Engineer: The target is an antibiotic biosynthesis monooxygenase from Caldilineaceae, possibly one domain of it: MTDRIRMVAEFTVKPENLAAFKRLVGQIVDLVARNEPDALSYEWFFNDDESICTILEVYKDVPAVNAHMANVGPTLYEIMDVAPMTLLHVCGAVPDEMKPTIASMGGTVHTPFAGITREFVAA

The starting design is a 69-residue minibinder: MKTREEKKRELREHIRAGEDRAEGSIRALEMVKKKGEPPEVYRSLLRAFESALERFLERLRELIEELYS

A model of the two together, with the target as the first chain:
Amino acid sequence: MTDRIRMVAEFTVKPENLAAFKRLVGQIVDLVARNEPDALSYEWFFNDDESICTILEVYKDVPAVNAHMANVGPTLYEIMDVAPMTLLHVCGAVPDEMKPTIASMGGTVHTPFAGITREFVAA
Amino acid sequence: MKTREEKKRELREHIRAGEDRAEGSIRALEMVKKKGEPPEVYRSLLRAFESALERFLERLRELIEELYS
Repeated sequence: MTDRIRMVAEFTVKPENLAAFKRLVGQIVDLVARNEPDALSYEWFFNDDESICTILEVYKDVPAVNAHMANVGPTLYEIMDVAPMTLLHVCGAVPDEMKPTIASMGGTVHTPFAGITREFVAA
Repeated sequence: MKTREEKKRELREHIRAGEDRAEGSIRALEMVKKKGEPPEVYRSLLRAFESALERFLERLRELIEELYS
């Protein structure tokens, strides 16, 4: 529980870039599925007119986040080129050495305060 | 219980995934340099990639031991 790192990000997508954005998101999801067994959740959601895309991410721990950056860093920069990332919140116990990279993407670090987590088990 | 063939497949997939991440790491470091990010961003990213490699090696050793010991 205390080791997990969670992220939420928002991208603003202009109509002329929507097709490229969707293609790149398909690519990054494939990379995560193939190469990141410790990315526990990695889900992208559109608003009604597809002008805002939100991603919710859950990683097992800090090393899983490091693996994510190694795996998809270049693809993420390509996504940011076609759709500005207008929000990045990194939630969890984040070591100081990770903070410069987070800040370089415009992100902020949020430390744990309170909550519960229940695991979904398929019946 | 995993069969020997399932363990071999897992090992091959682990190696393949590690290669993909290593290629991504090199390109990410090149992009950070090209964009002119401050040195601490480069060092932060490099440490992240070193940590990912350390985890890769730890898991690689475990998979080899499951197959051959």

Where do they meet?

Analyst: None of these binders has been made or tested, so structures and binding effects alike are predictions. Two binder helices cover a mostly helical site. Helix 1 runs from the target's R34 and N35 past its A70 to its P74 and Y77. Helix 2 crosses the target's P100, T101, M69 and N66, and binder R55 forms salt bridges with target D38 and D61.

Engineer: Is a candidate with D20N in helix 1 and S44E in helix 2 an improvement or a regression?

Analyst: A large predicted regression, with no reliable placement on the target. Neutral asparagine cannot keep D20's salt bridge to target R34. S44 hydrogen-bonds to the target's T101 and E97 backbone, where glutamate may be too long and acidic. Either mutation could be responsible.

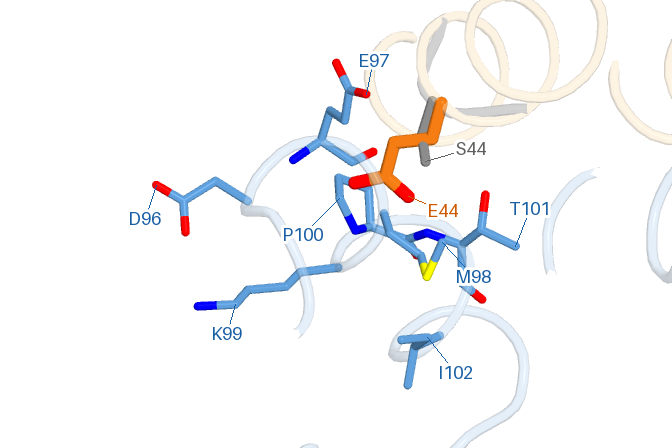
S44E overlaid on the earlier pose, with the old side chain gray, the new one orange and target residues, including E97, P100 and T101, blue. The close-ups each come from a single predicted structure, whose polar contacts are dashed; the description keeps to bonds found in a majority of the models.

Engineer: Is the binder worse after R21Q in helix 1 and L45M in helix 2?

Analyst: No, it is predicted to bind better, and both mutations are kept. Q21 retains arginine's contacts with target A70 and N71 but not A67 or the N35 backbone. L45 only grazes the target's M69 and T101, whereas M45 makes a backbone hydrogen bond to that threonine. Binder R16 loses its hydrogen bonds, so the contacts don't fully explain the gain.

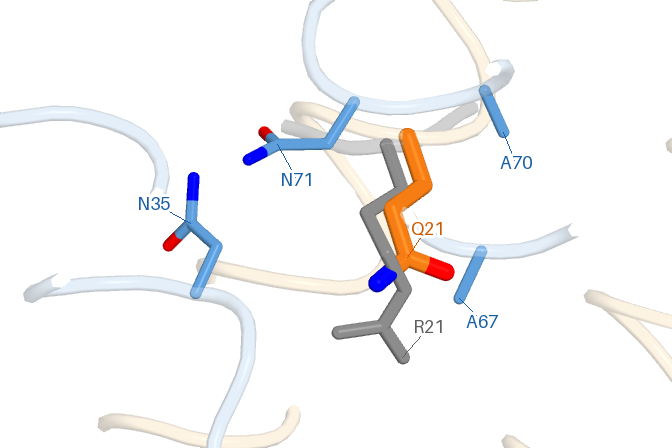
R21Q beside target N35, A67, A70 and N71.

Engineer: What's the verdict on R12E and A28V, both in helix 1?

Analyst: Neutral: predicted binding is about unchanged, so neither is kept. Position 12 has no lasting contact either way. V28 adds target G73 to alanine's contact with target P74, and M45 gains packing. However, binder S25 loses its backbone hydrogen bond to target A70, and R47 lets go of target E97. These changes may cancel.

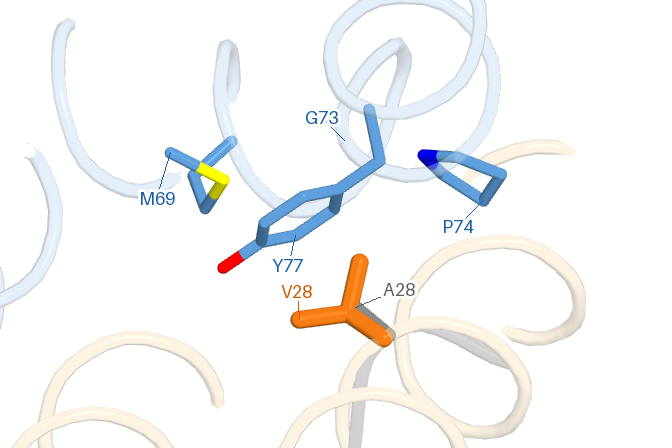
A28V beside target M69, G73, P74 and Y77.

Engineer: Should G24V in helix 1, with S44V, be considered a downgrade from the best design so far?

Analyst: Yes, a steep predicted downgrade, with no dependable pose. G24 skims target A70 and P74, perhaps leaving little room for a side chain. Valine at 44 lacks the hydroxyl that serine offers the target's E97 and T101.

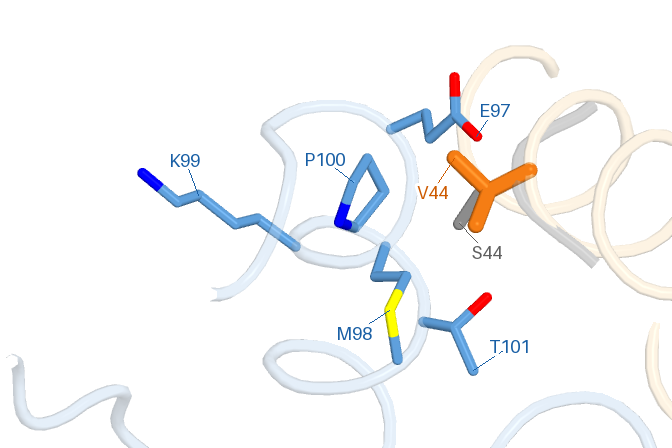
S44V overlaid on the earlier pose, near target E97, P100 and T101.

Engineer: Say whether S44R with A52P, both in helix 2, raises binding.

Analyst: It doesn't; predicted binding falls sharply, and the binder sits differently. R44 leaves serine's site for salt bridges with target E78 and D81. Position 52 moves from the target's N66 and A67 to its M105 and G106. Arginine may not fit the original site, and proline may distort the helix.

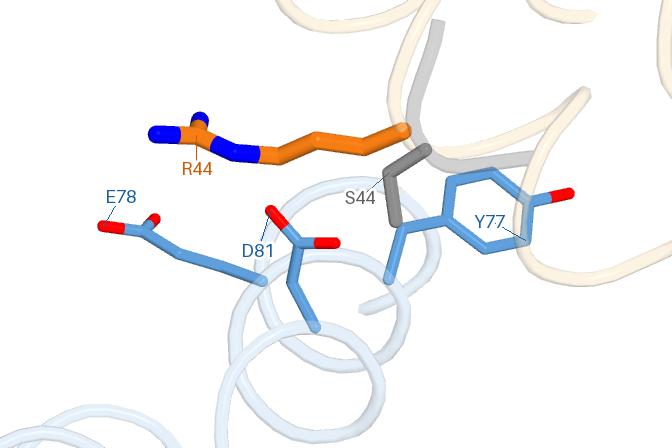
S44R near target Y77, E78 and D81, with the old binder overlaid on the new pose.

Engineer: Claim: A17P in helix 1 with A48L in helix 2 makes a better binder. Agree or disagree?

Analyst: Disagree; it is predicted to bind far worse, and its placement is uncertain. A17 rests against target N35, and A48 against target N66. Proline lacks the backbone NH a helix needs, so it could cause this whatever leucine does.

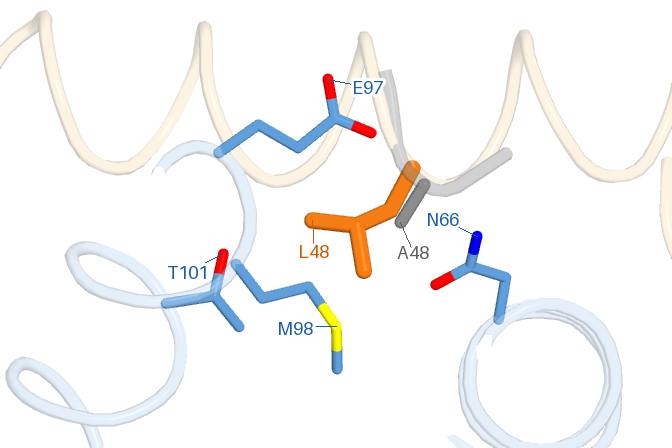
A48L beside target N66, E97, M98 and T101.

Engineer: Is R27K in helix 1, with A48M, an improvement or a regression?

Analyst: A large predicted improvement, and both mutations are carried forward. K27 touches target P74 as arginine does. While A48 reaches only the target's N66, M48 also meets its M69, M98 and T101. The flexible, nonpolar chain plausibly fills a hollow there, although its effect isn't isolated. The gain comes despite losing E40's contact with target P100 and R47's salt bridge to target E97.

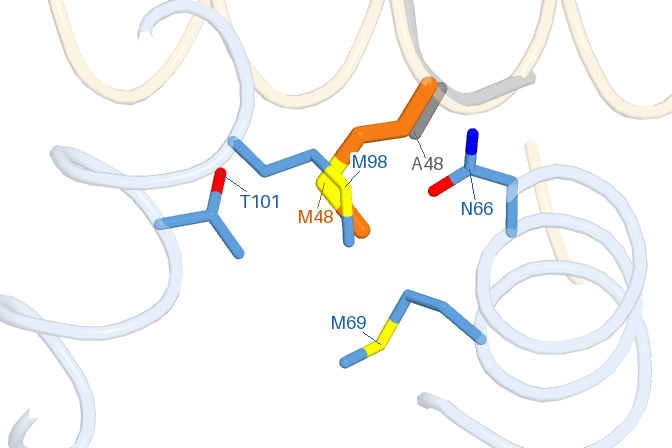
A48M beside target N66, M69, M98 and T101.

Engineer: Is the binder worse after D20Q and A52L?

Analyst: Yes, far worse in the prediction. Q20 hydrogen-bonds to target N35 and N71 but lacks aspartate's salt bridge to target R34. L52 touches the same target residues as alanine, N66 and A67, while binder A17 and Q21 lose contacts. The missing charge or the extra bulk may loosen helix 1.

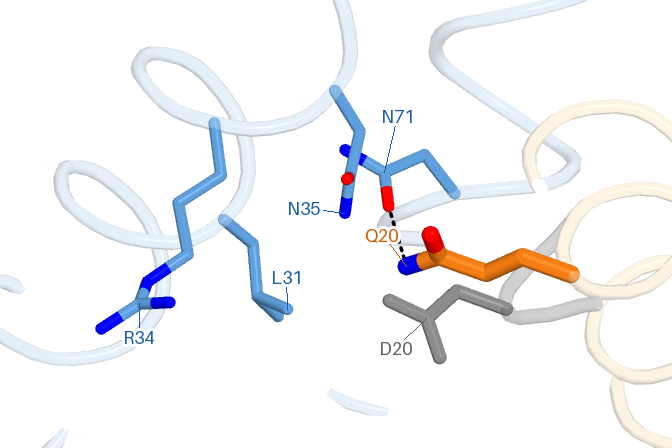
D20Q beside target L31, R34, N35 and N71.

Engineer: What's the verdict on E37L in the loop and F49V in helix 2?

Analyst: Unfavorable, with much weaker predicted binding. Position 37 only brushes target S104 either way. F49 lies against target M69 and A70, which the shorter valine doesn't hold, and binder A28 and M31 come away from target P74. The ring may help seat both helices.

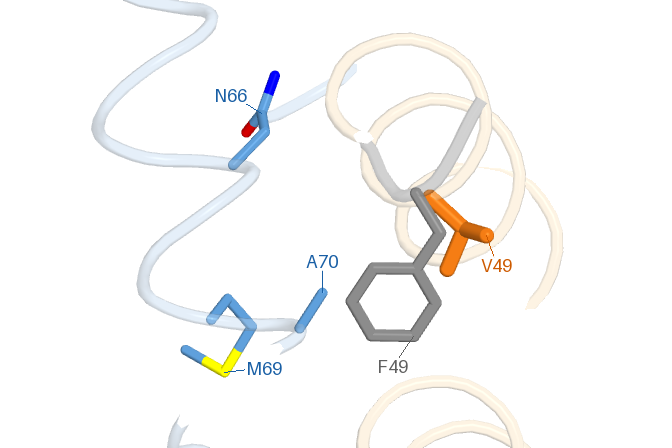
F49V beside target N66, M69 and A70.

Engineer: Would G24P with M48L count as a downgrade?

Analyst: Yes, a severe predicted downgrade, without a convincing pose. Proline could bend helix 1 where glycine passes target A70 and P74, and branched leucine may lack methionine's reach toward target M69 and M98. Both L48 candidates also carry a proline, so leucine's own effect is unclear.

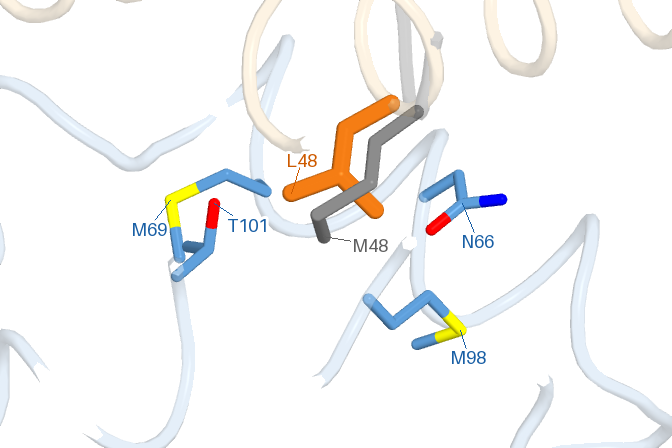
M48L overlaid on the earlier pose, near target N66, M69, M98 and T101.

Engineer: Does V32H in helix 1, with E37K, raise binding?

Analyst: It doesn't; computed binding drops steeply, and no clear pose emerges. V32 has only a glancing contact with target Y77, as does E37 with target S104. One mutation adds a polar ring and the other reverses a charge, but those faint contacts don't explain the loss.

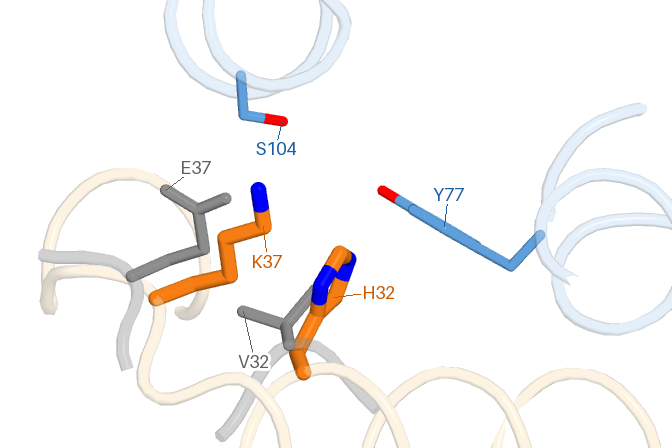
E37K and V32H with target Y77 and S104.

Engineer: Claim: A17Y with Q21D beats the best design so far. Agree?

Analyst: Disagree; it is expected to bind far worse. Y17 keeps alanine's contact with the target's N35 and adds packing and a hydrogen bond to its R34 backbone. D21 still touches target A70 and N71. Yet D20's salt bridge and S25's backbone hydrogen bond disappear, suggesting that the ring or the new negative charge disturbs its neighbors.

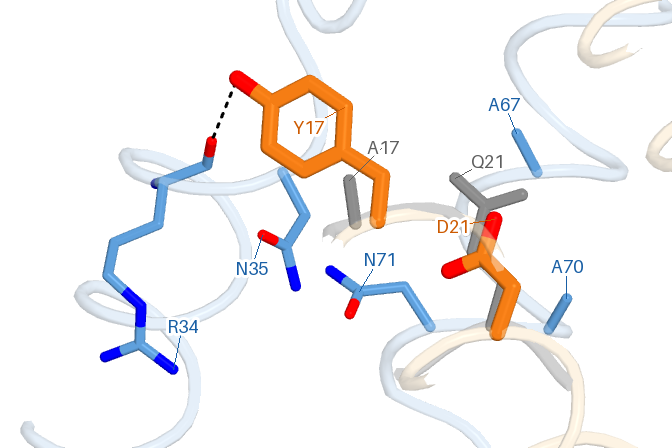
Q21D and A17Y beside target R34, N35, A70 and N71.

Engineer: Is K27F with F49V an improvement or a regression?

Analyst: A predicted regression. F27 extends lysine's contact with the target's P74 to its G73 and Y77, but V49 again loses target M69 and A70, and binder S25 and A28 lose their contacts. The drop is smaller than with E37L and F49V, so F27 may compensate partly, or E37L may have its own cost.

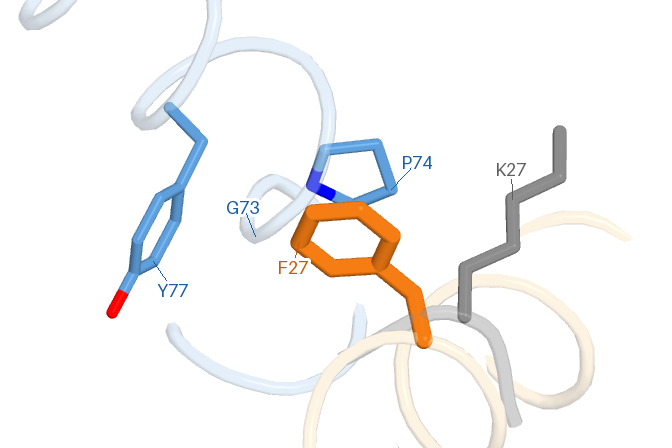
K27F beside target G73, P74 and Y77.

Engineer: Is the binder worse after A17S and M48Y?

Analyst: Yes, predicted binding is far weaker, and the pose is unresolved. Serine adds polarity where alanine meets target N35. Tyrosine's rigid ring may not fit where methionine threads among target N66, M69, M98 and T101, though the two effects can't be separated.

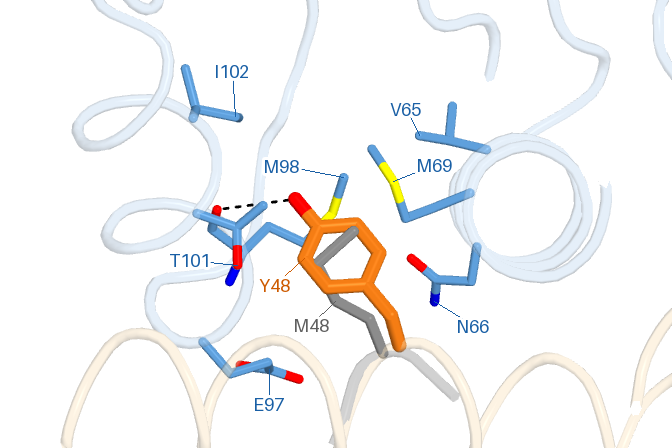
M48Y beside target N66, M69, M98 and T101.

Engineer: What's the verdict on Q21T with M48S?

Analyst: Unfavorable, with a large loss in modelled binding. T21 gives up glutamine's contact with the target's N71 and scarcely reaches its A70. S48 hydrogen-bonds to the target's N66 but misses its M69, M98 and T101. Binder S44 and M45 also lose hydrogen bonding, and F49 leaves target M69. The new polar contact seems a poor exchange for that packing.

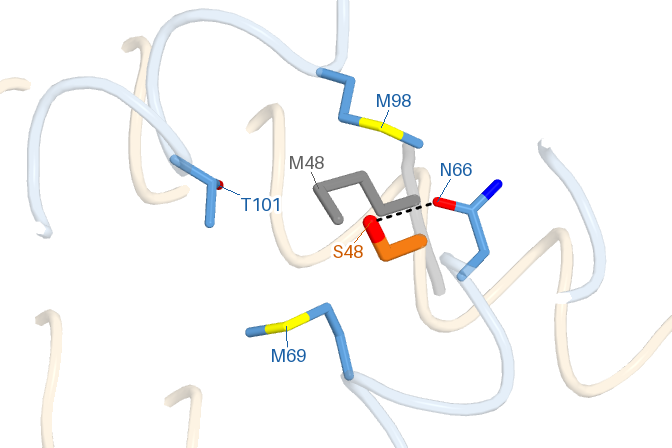
M48S beside target N66, M69, M98 and T101.

Engineer: Should E37R with A52F be considered a downgrade?

Analyst: Yes, a major predicted downgrade, with no trustworthy placement. E37 hardly meets target S104, so contacts say little about reversing its charge. A52 sits against target N66 and A67, where a phenyl ring probably lacks room.

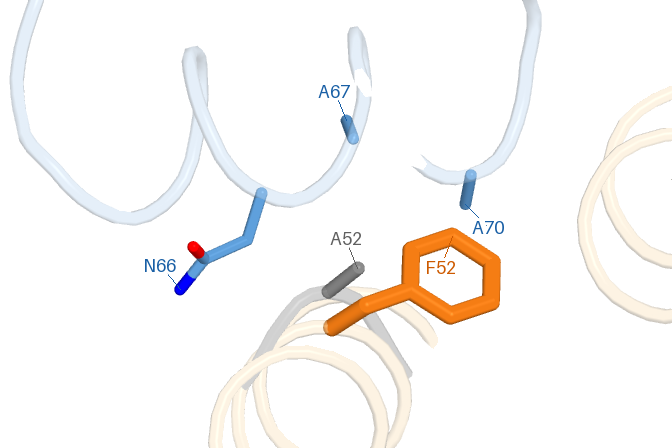
A52F beside target N66, A67 and A70.

Engineer: Say whether E37F with M48H raises binding.

Analyst: It doesn't; predicted binding is much lower, with no settled pose. Histidine is more polar and rigid than methionine and may suit target M69 and M98 poorly. Replacing the loop's glutamate near target S104 with a nonpolar ring could contribute too.

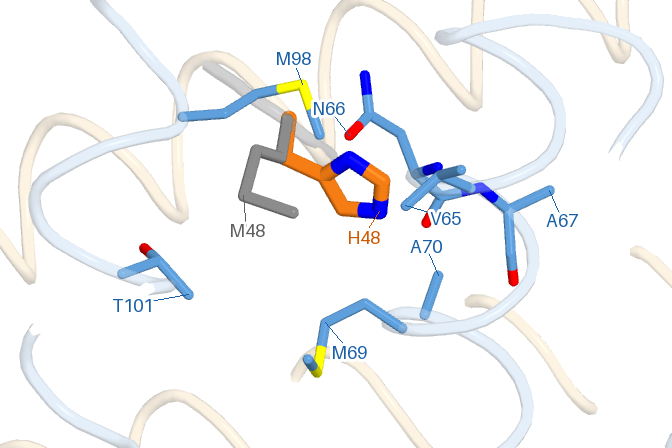
M48H overlaid on the earlier pose, near target N66, M69, M98 and T101.

Engineer: Claim: K35T in helix 1 with S51A in helix 2 binds better. Agree or disagree?

Analyst: Disagree; it is predicted to bind far worse and can't be placed reliably. K35 only skims target Y77, whereas S51 touches and hydrogen-bonds to target N66. Losing that hydroxyl is a plausible cause, though threonine could also weaken helix 1.

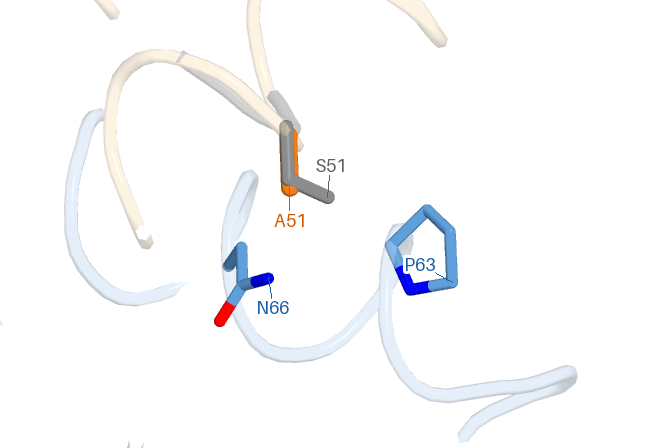
S51A overlaid on the earlier pose, near target P63 and N66.

Engineer: Which design is best overall?

Analyst: The one carrying R21Q, R27K, L45M and A48M, predicted to bind far better than the start and with a confidently modelled interface: MKTREEKKRELREHIRAGEDQAEGSIKALEMVKKKGEPPEVYRSMLRMFESALERFLERLRELIEELYS

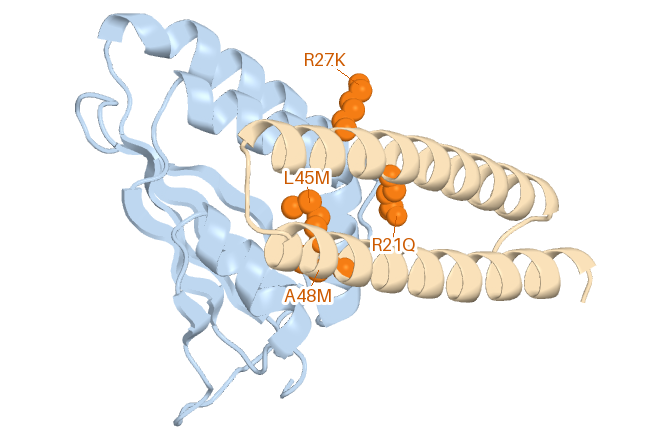
The whole final complex, with the target pale blue, the binder pale orange and side chains that differ from the start as orange spheres.

Engineer: What does this target want from a binder?

Analyst: Mutations come in pairs here, so each preference is an inference. The predictions favor a nonpolar center on helix 2: flexible M48 among target N66, M69, M98 and T101, and aromatic F49 against target M69 and A70. Around it they favor small residues: S44 hydrogen-bonding to target E97 and T101, S51 to target N66, and A52 fitting closely alongside. M45 adds a backbone hydrogen bond, and R55, never varied, pairs with target D38 and D61.

On helix 1, they favor acidic D20 facing target R34, Q21 against target A70 and N71, and small A17 and G24, with K27, A28 and M31 covering target P74. They disfavor prolines within the helices, larger side chains at 44 or 52, rings or serine at 48, valine at 49, and new contacts gained at the expense of D20's salt bridge or the central packing.